Engineer: How does an antibody grip a hydrophobic patch of beta strands bordered by polar loops and a glycine-ended tail that offers mostly backbone? That is the problem posed by this site on molybdopterin converting factor subunit 1 from Oceanospirillales.

The target sequence is: MKVIFFAALKEQLATAELELTTEQASSIDSVAQLKHYLIGQNPAWQPHLDKPNILCAVNQTIVNNPEHSLKYGDEVAFFPPVTGG

The starting Fv is: VH: EVQLVESGGGVVQPGRSLRLSCAASGFYSSDSSDHWVRQAPGKGLEWVAVILEIGNLVYYADSVKGRFTISRDNSKSTLYLQMNNLRAEDTAVYYCARIDVDYDDDDYDSYELIDYWGQGTLVTVSS VL: QSVLTQPPSVSAAPGQKVTISCSGSSSNSKNPSISWYQQLPGTAPKLLIYDNSKRPSGIPDRFSGSKSGTSATLGITGLQTGDEADYYCGTMTNYIISIVFGGGTKLTVL

This is the structural model for those sequences.
């Protein structure tokens, strides 16, 4: 499972991407679970990644549901809002 | 300065495919989004799909999800809409639109929106 | 998801003021920003108002927007025959990732 961070989030986390092994990903079934796993591995990420306005895409398609299902081999991106509404 | 021109519309039978193009001139902003919006004859506007400059991330209206694919070729400055398994309710004028965000220097809380639209291309799905 | 309700038509004489309402049903969403679009006959839409009340460059100040709760209003003063058009409200959901349009309001200038 590949995880990518875009824009200001990449800089705030000092990380552009990471890859989870099959074992690491075995308990991750949703976007919400992935986010909680990542914060558990690096608690300093919580104030940046755990904002209600952080957007997510799975395999380049933006998703709105934190319970969106994930499977091994998925590519997940997190990014901040680009512009206001 | 930015001009958008749609092409590829026509008359097709239900279940067939059609690919729309939107040729763009002018500069891309890293904060831009490209959209398809359609309007059935005598009806209102319906948003269809978006592709973001950032990561080429895409999103679709439920009515077209799984059938339509938005894409972009930066080398040709062209936006595409691949429409598969067309239905009568897909009959509409299809507009491409670009929304640029112009931030005020280093202040992300201060911004302006600038929209650009093409003239539209008609897609008719009938037997 | 959200449904935006507009009156199907409004009319007024040249020089008068008109308002067009836009009511949302987004009971569980954060207070989304409202945009307004003008579509002159036979043309593409054009943005008139974004972020509830801001005007893009080139839009005259006789066009105004306001929002209170789930209800938004487009105001047009000094009506001209060239203002005869369809007007759509919209929400820019997910920070300009998608747009939900209202059903549109036909303005007739008599």
């Amino acid at each position: 499972m590949k995880v990518i961070f875009f824009a200001a989030l990449k800089e705030q986390l000092a990380t552009a991407e990471l890859e989870l092994t099959t074992e690491q990903a075995s308990s991750i079934d949703s976007v919400a679970q992935l986010k909680h796993y990542l914060i558990g591995q690096n608690p300093a990420w919580q104030p940046h990644l755990d904002k209600p306005n952080i957007l997510c895409a799975v395999n380049q398609t933006i998703v709105n549901n934190p319970e969106h299902s994930l499977k091994y081999g998925d590519e997940v991106a997190f990014f901040p809002p680009v512009t206001g509404g | 300065e930015v001009q958008l021109v749609e092409s590829g519309g026509g008359v097709v039978q239900p279940g067939r495919s059609l690919r729309l193009s939107c040729a763009a001139s002018g500069f891309y902003s890293s904060d831009s989004s490209d959209h398809w919006v359609r309007q059935a004859p005598g009806k209102g506007l319906e948003w269809v799909a978006v592709i973001l400059e950032i990561g080429n991330l895409v999103y679709y209206a439920d009515s077209v999800k799984g059938r339509f694919t938005i894409s972009r070729d930066n080398s040709k400055s062209t936006l595409y809409l691949q429409m598969n398994n067309l239905r009568a309710e897909d009959t509409a004028v299809y507009y491409c639109a670009r929304i640029d965000v112009d931030y005020d220097d280093d202040d992300y809380d201060s911004y302006e929106l600038i929209d650009y639209w093409g003239q539209g291309t008609l897609v008719t799905v009938s037997s | 998801q959200s449904v935006l309700t507009q009156p199907p038509s409004v009319s007024a004489a040249p020089g008068q003021k008109v308002t067009i309402s836009c009511s949302g049903s987004s009971s569980n969403s954060k207070n989304p920003s409202i945009s307004w679009y003008q579509q002159l006959p036979g043309t593409a839409p054009k943005l008139l108002i974004y972020d509830n009340s801001k005007r893009p460059s080139g839009i005259p100040d006789r066009f105004s927007g306001s929002k209170s709760g789930t209800s938004a209003t487009l105001g047009i003063t000094g009506l001209q025959t060239g203002d005869e058009a369809d007007y759509y409200c919209g929400t820019m959901t997910n920070y300009i990732i998608s747009i939900v349009f209202g059903g549109g309001t036909k303005l007739t200038v008599l």

Analyst: It takes both nonpolar packing and hydrogen bonds. Every structure and binding effect discussed here is predicted, not measured. At the start, heavy-chain CDR-H2 covers target Phe6, Ile62 and Phe79, while light-chain CDR-L3 meets target Leu55 and the tail. Numbering runs sequentially along each chain.

Engineer: What does heavy-chain D31K do?

Analyst: It is predicted to destabilize the complex severely. Asp31, in CDR-H1, only grazes target Val82, yet with lysine the antibody has no reliable placement. The edit reverses a charge, but that faint contact does not explain the loss.

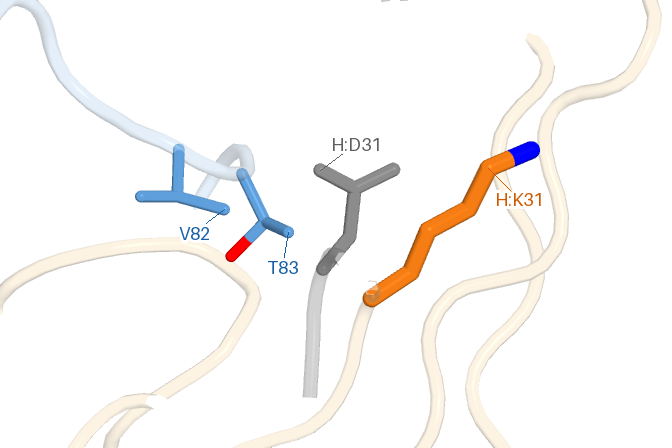
Heavy-chain D31K is overlaid on the earlier pose, with the old side chain gray, the new one orange, and target Val82 and Thr83 blue. In every panel, a dashed line is a polar contact in that particular model; the text follows the consensus of the predictions, so the two can differ.

Engineer: And light-chain I97F?

Analyst: Predicted affinity is far lower. Ile97, in CDR-L3, nestles against target Leu55 and Ile62. Phenylalanine is also hydrophobic but yields no convincing complex, suggesting that its larger, flat ring fits this spot poorly.

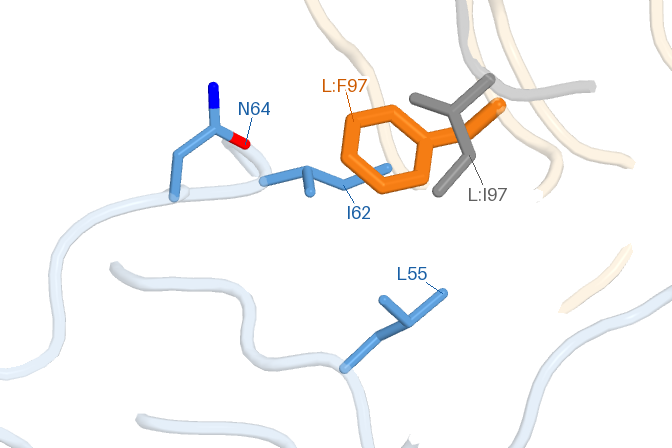
Light-chain I97F appears with target Leu55, Ile62 and Asn64.

Engineer: What about Y59F/I97L, on the heavy chain and light chain respectively?

Analyst: The modelled interface deteriorates sharply, leaving the binding geometry uncertain. Heavy-chain Tyr59, in CDR-H2, rests on target Ile62 and hydrogen-bonds to target Asn64. Phenylalanine lacks its hydroxyl, while light-chain Leu97 shifts the branch that meets target Leu55 and Ile62. Either edit could be responsible.

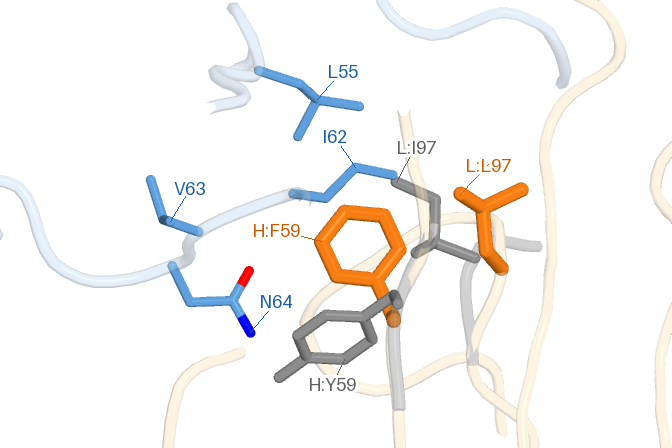
Heavy-chain Y59F and light-chain I97L are overlaid on the earlier pose near target Leu55, Ile62 and Asn64.

Engineer: How does D31K/I96G fare, again heavy-chain then light-chain?

Analyst: It is predicted to stabilize the complex, and both edits enter the incumbent. Heavy-chain Lys31 grazes target Val82 as aspartate does. In CDR-L3, light-chain Ile96 presses against target Thr83, whereas glycine hardly reaches it. Since D31K alone fares badly, I96G makes the difference in this background, perhaps by letting the loop settle around the target's tail.

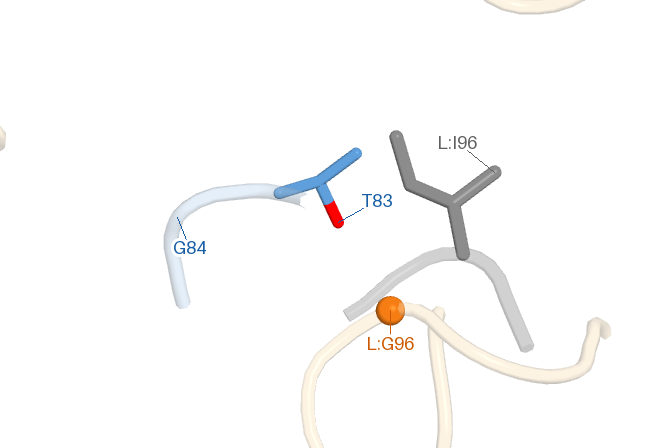
Light-chain I96G is shown beside target Thr83 and Gly84.

Engineer: What happens with light-chain P32Q/I97L?

Analyst: The pair is predicted to be very harmful, and no dependable arrangement emerges. Pro32 has no lasting target contact but may stiffen CDR-L1, while Ile97 lies against target Leu55 and Ile62. Both variants containing Leu97 fare badly, which casts suspicion on it without isolating it.

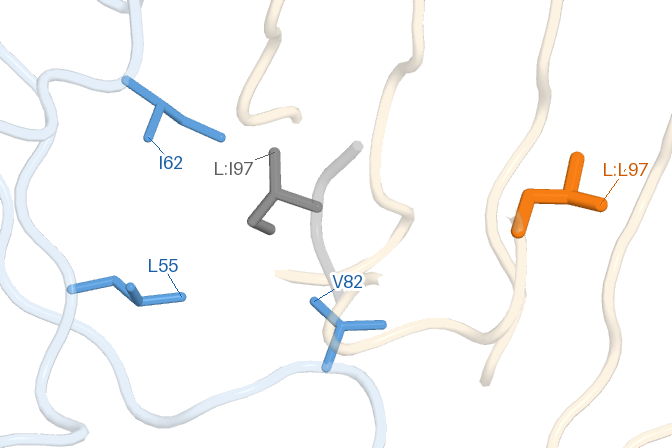
Light-chain I97L is overlaid on the earlier pose near target Leu55, Ile62 and Val82.

Engineer: And I54L/G96S, heavy-chain then light-chain?

Analyst: Predicted affinity is much lower, with no trustworthy placement. Heavy-chain Ile54, in CDR-H2, leans on target Phe6, and leucine may fit that ring differently. Light-chain Ser96 adds a side chain beside target Thr83 and restricts the backbone. Their effects cannot be separated.

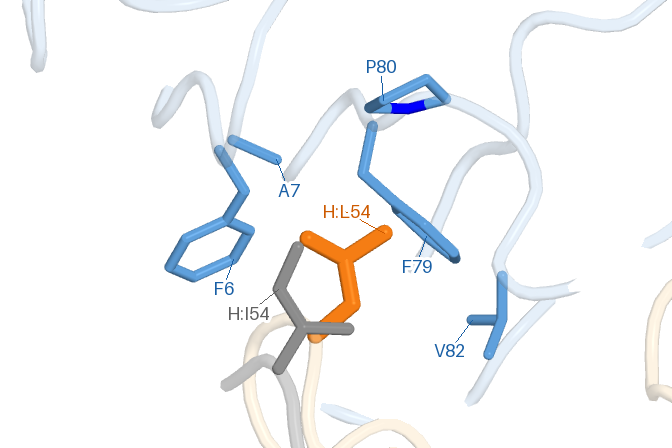
Heavy-chain I54L is overlaid on the earlier pose near target Phe6, Ala7 and Phe79.

Engineer: What does heavy-chain V58R do?

Analyst: It is predicted to destabilize the complex greatly. Val58, in CDR-H2, makes backbone-to-backbone hydrogen bonds with target Gln60 and Ile62 and sits against target Thr61. Arginine leaves the docking unresolved. Valine favors an extended backbone, so a long, charged replacement may unsettle this strand-like pairing.

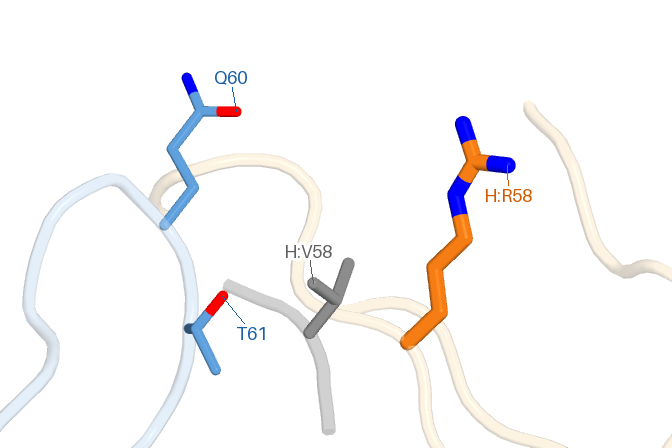
Heavy-chain V58R appears with target Gln60 and Thr61.

Engineer: How about heavy-chain I54V?

Analyst: It is predicted to be harmless, with no clear gain, so the incumbent keeps Ile54. Valine is one carbon smaller and still reaches target Phe6. Elsewhere, heavy-chain Val101 loses its contact with target Thr83, apparently at little cost.

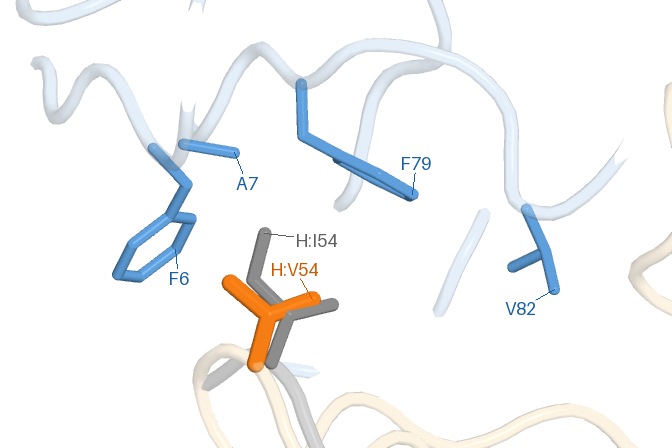
Heavy-chain I54V is shown with target Phe6, Ala7, Phe79 and Val82.

Engineer: And light-chain Y95N?

Analyst: The modelled interface deteriorates badly. Tyr95, in CDR-L3, spreads across target Pro52, Asn53, Leu55 and Pro81 and hydrogen-bonds to the backbone of that Pro52. Asparagine gives no credible complex, probably because a small amide cannot cover the same surface.

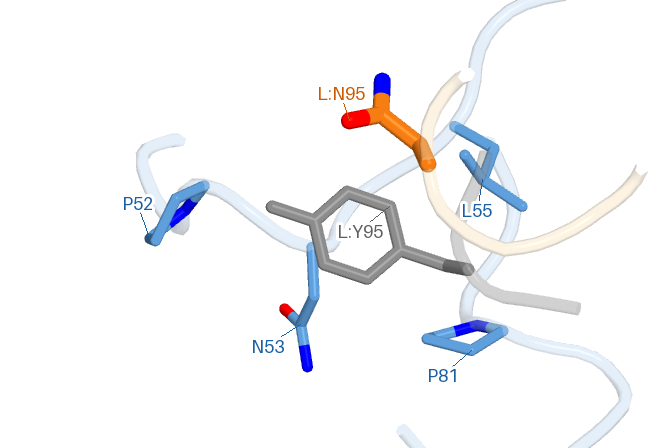
Light-chain Y95N is overlaid on the earlier pose near target Pro52, Asn53, Leu55 and Pro81.

Engineer: What about its neighbor, light-chain N94K?

Analyst: That is predicted to be strongly harmful, leaving the antibody's position unclear. Asn94 only brushes target Leu55 and Asn64, so direct contacts explain little. Lysine's length or charge might disturb the loop.

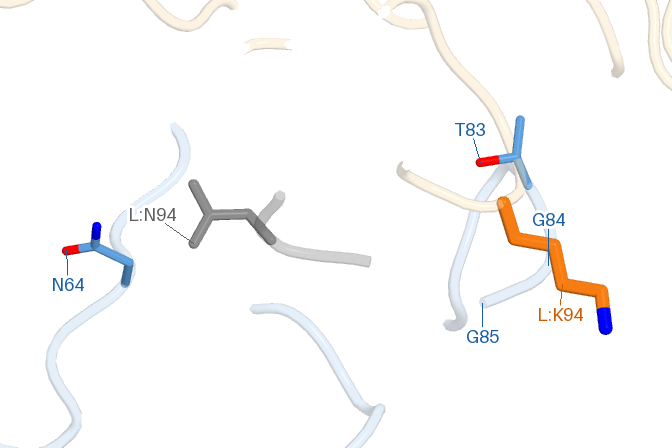
Light-chain N94K is overlaid on the earlier pose near target Asn64, Thr83, Gly84 and Gly85.

Engineer: How does heavy-chain I54F fare?

Analyst: Predicted affinity is far lower. A ring could in principle stack on target Phe6, where isoleucine rests, but no reliable arrangement appears. With valine tolerated, the likely limit is space.

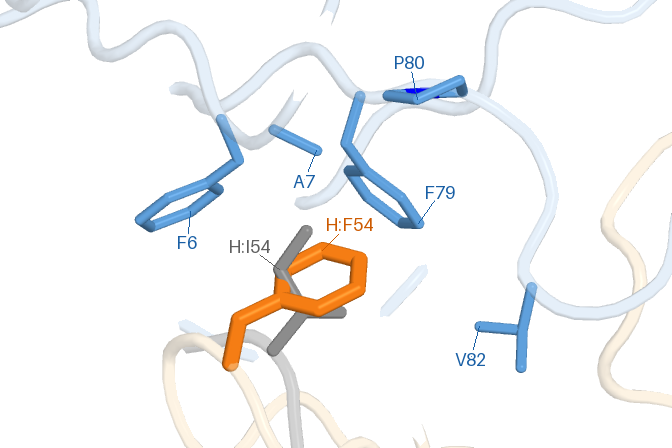
Heavy-chain I54F appears with target Phe6, Ala7, Phe79 and Pro80.

Engineer: And heavy-chain Y103M?

Analyst: The modelled interface improves, and this variant becomes the incumbent. Tyr103, in CDR-H3, hydrogen-bonds to the backbone of target Val82. Methionine gives up that bond and lies along target Val82 and Thr83. A flexible, nonpolar side chain may follow the tail more closely than a rigid ring can.

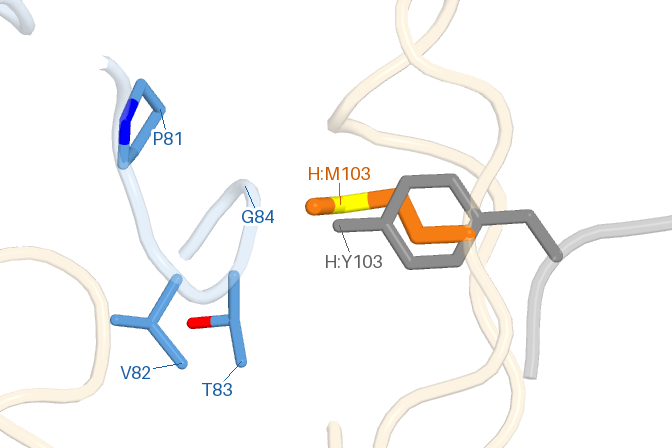
Heavy-chain Y103M is shown with target Pro81, Val82, Thr83 and Gly84.

Engineer: What does light-chain Y95S do?

Analyst: It is predicted to destabilize the complex severely. In this incumbent, Tyr95 covers target Asn53, Leu55 and Pro81, and its backbone hydrogen-bonds to that of target Val82 and Thr83. Serine has the same backbone groups yet gives no settled placement, suggesting that the ring's packing is needed too.

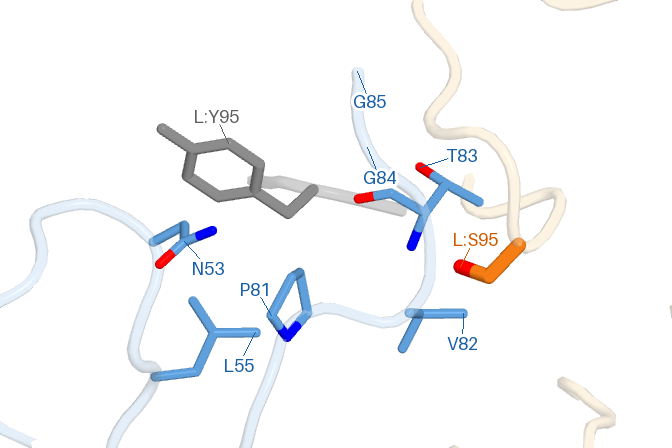
Light-chain Y95S is overlaid on the earlier pose near target Asn53, Leu55, Pro81, Val82 and Thr83.

Engineer: What about heavy-chain D34H?

Analyst: It is predicted to be helpful and joins the incumbent. Neither aspartate nor histidine at this CDR-H1 position keeps in touch with the target, so contacts do not explain the gain. Removing a negative charge might help the neighboring loops sit better.

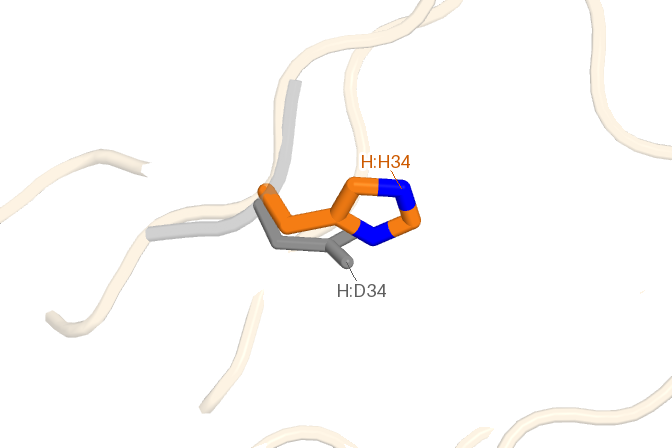
Heavy-chain D34H is shown with no target residue close enough to draw.

Engineer: How does heavy-chain I54F fare in this background?

Analyst: The modelled interface again deteriorates sharply, with no dependable docking. Ile54 now fits against target Ala7 as well as Phe6, consistent with a space too snug for a ring.

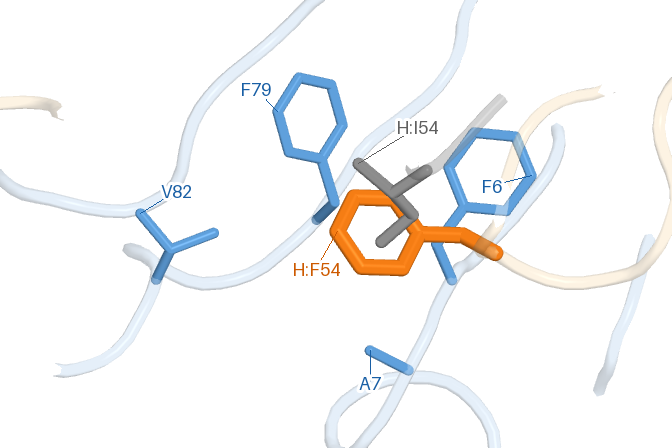
Heavy-chain I54F appears with target Phe6, Ala7, Phe79 and Val82.

Engineer: And heavy-chain G55S?

Analyst: Predicted affinity is much lower. Gly55, in CDR-H2, only skims target Phe6 and Gln60, yet serine leaves the complex ill-defined. The loop may need a bend that glycine adopts easily, or lack room for a side chain.

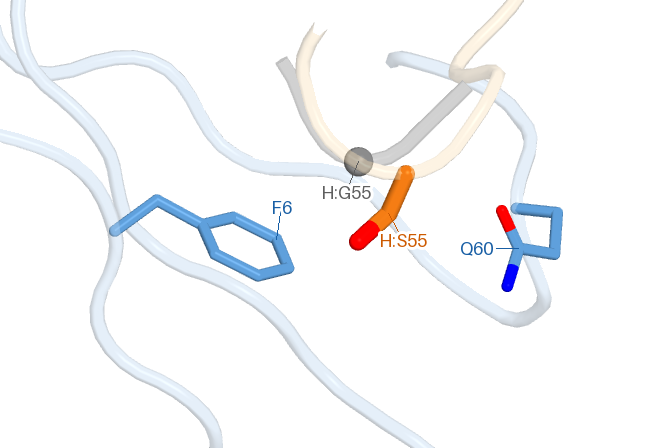
Heavy-chain G55S is shown beside target Phe6 and Gln60.

Engineer: What does light-chain Y95N do on this incumbent?

Analyst: Once more it is predicted to be very harmful, with no convincing placement. Tyr95 now contacts target Pro52, Asn53, Leu55, Pro81 and Gly85 while keeping its backbone bonds to target Val82 and Thr83. Asparagine probably cannot bridge the target's body and tail in that way.

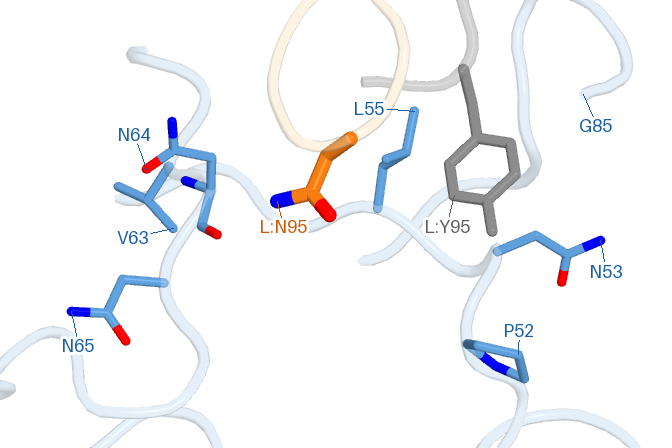
Light-chain Y95N is overlaid on the earlier pose near target Pro52, Asn53, Leu55 and Gly85.

Engineer: Which design is best overall?

Analyst: The one carrying heavy-chain D31K/D34H/Y103M and light-chain I96G. Its predicted affinity is far higher than the starting design's, though confidence in the modelled interface is only moderate.

Its sequence is: VH: EVQLVESGGGVVQPGRSLRLSCAASGFYSSKSSHHWVRQAPGKGLEWVAVILEIGNLVYYADSVKGRFTISRDNSKSTLYLQMNNLRAEDTAVYYCARIDVDMDDDDYDSYELIDYWGQGTLVTVSS VL: QSVLTQPPSVSAAPGQKVTISCSGSSSNSKNPSISWYQQLPGTAPKLLIYDNSKRPSGIPDRFSGSKSGTSATLGITGLQTGDEADYYCGTMTNYGISIVFGGGTKLTVL

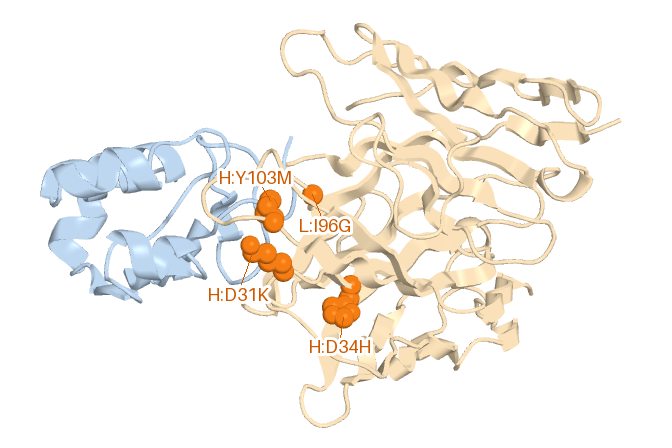
The whole final complex shows the target in pale blue, the binder in pale orange, and side chains that differ from the start as orange spheres.

Engineer: So what does this target want from a binder?

Analyst: The predictions favor closely fitted aliphatic side chains on the hydrophobic patch. Heavy-chain Leu52, Ile54 and Leu57 together cover target Phe6, Ile62 and Phe79, and light-chain Ile97 meets target Leu55 and Ile62. Alongside, heavy-chain Val58 pairs with the target's backbone and heavy-chain Tyr59 hydrogen-bonds to target Asn64.

At the tail, they favor a broad aromatic at light-chain 95, a flexible nonpolar residue at heavy-chain 103, and glycine at light-chain 96, which makes a backbone hydrogen bond with target Thr83 in the final model. Heavy-chain Val101, Tyr108 and Tyr111 add packing there, and heavy-chain His34 appears to help indirectly.

They disfavor phenylalanine at heavy-chain 54 or light-chain 97, small polar replacements for light-chain Tyr95, serine at heavy-chain 55, and long cationic side chains at heavy-chain 58 or light-chain 94. Heavy-chain Lys31 is carried along without evidence that it helps, and on its own it is predicted to be very harmful.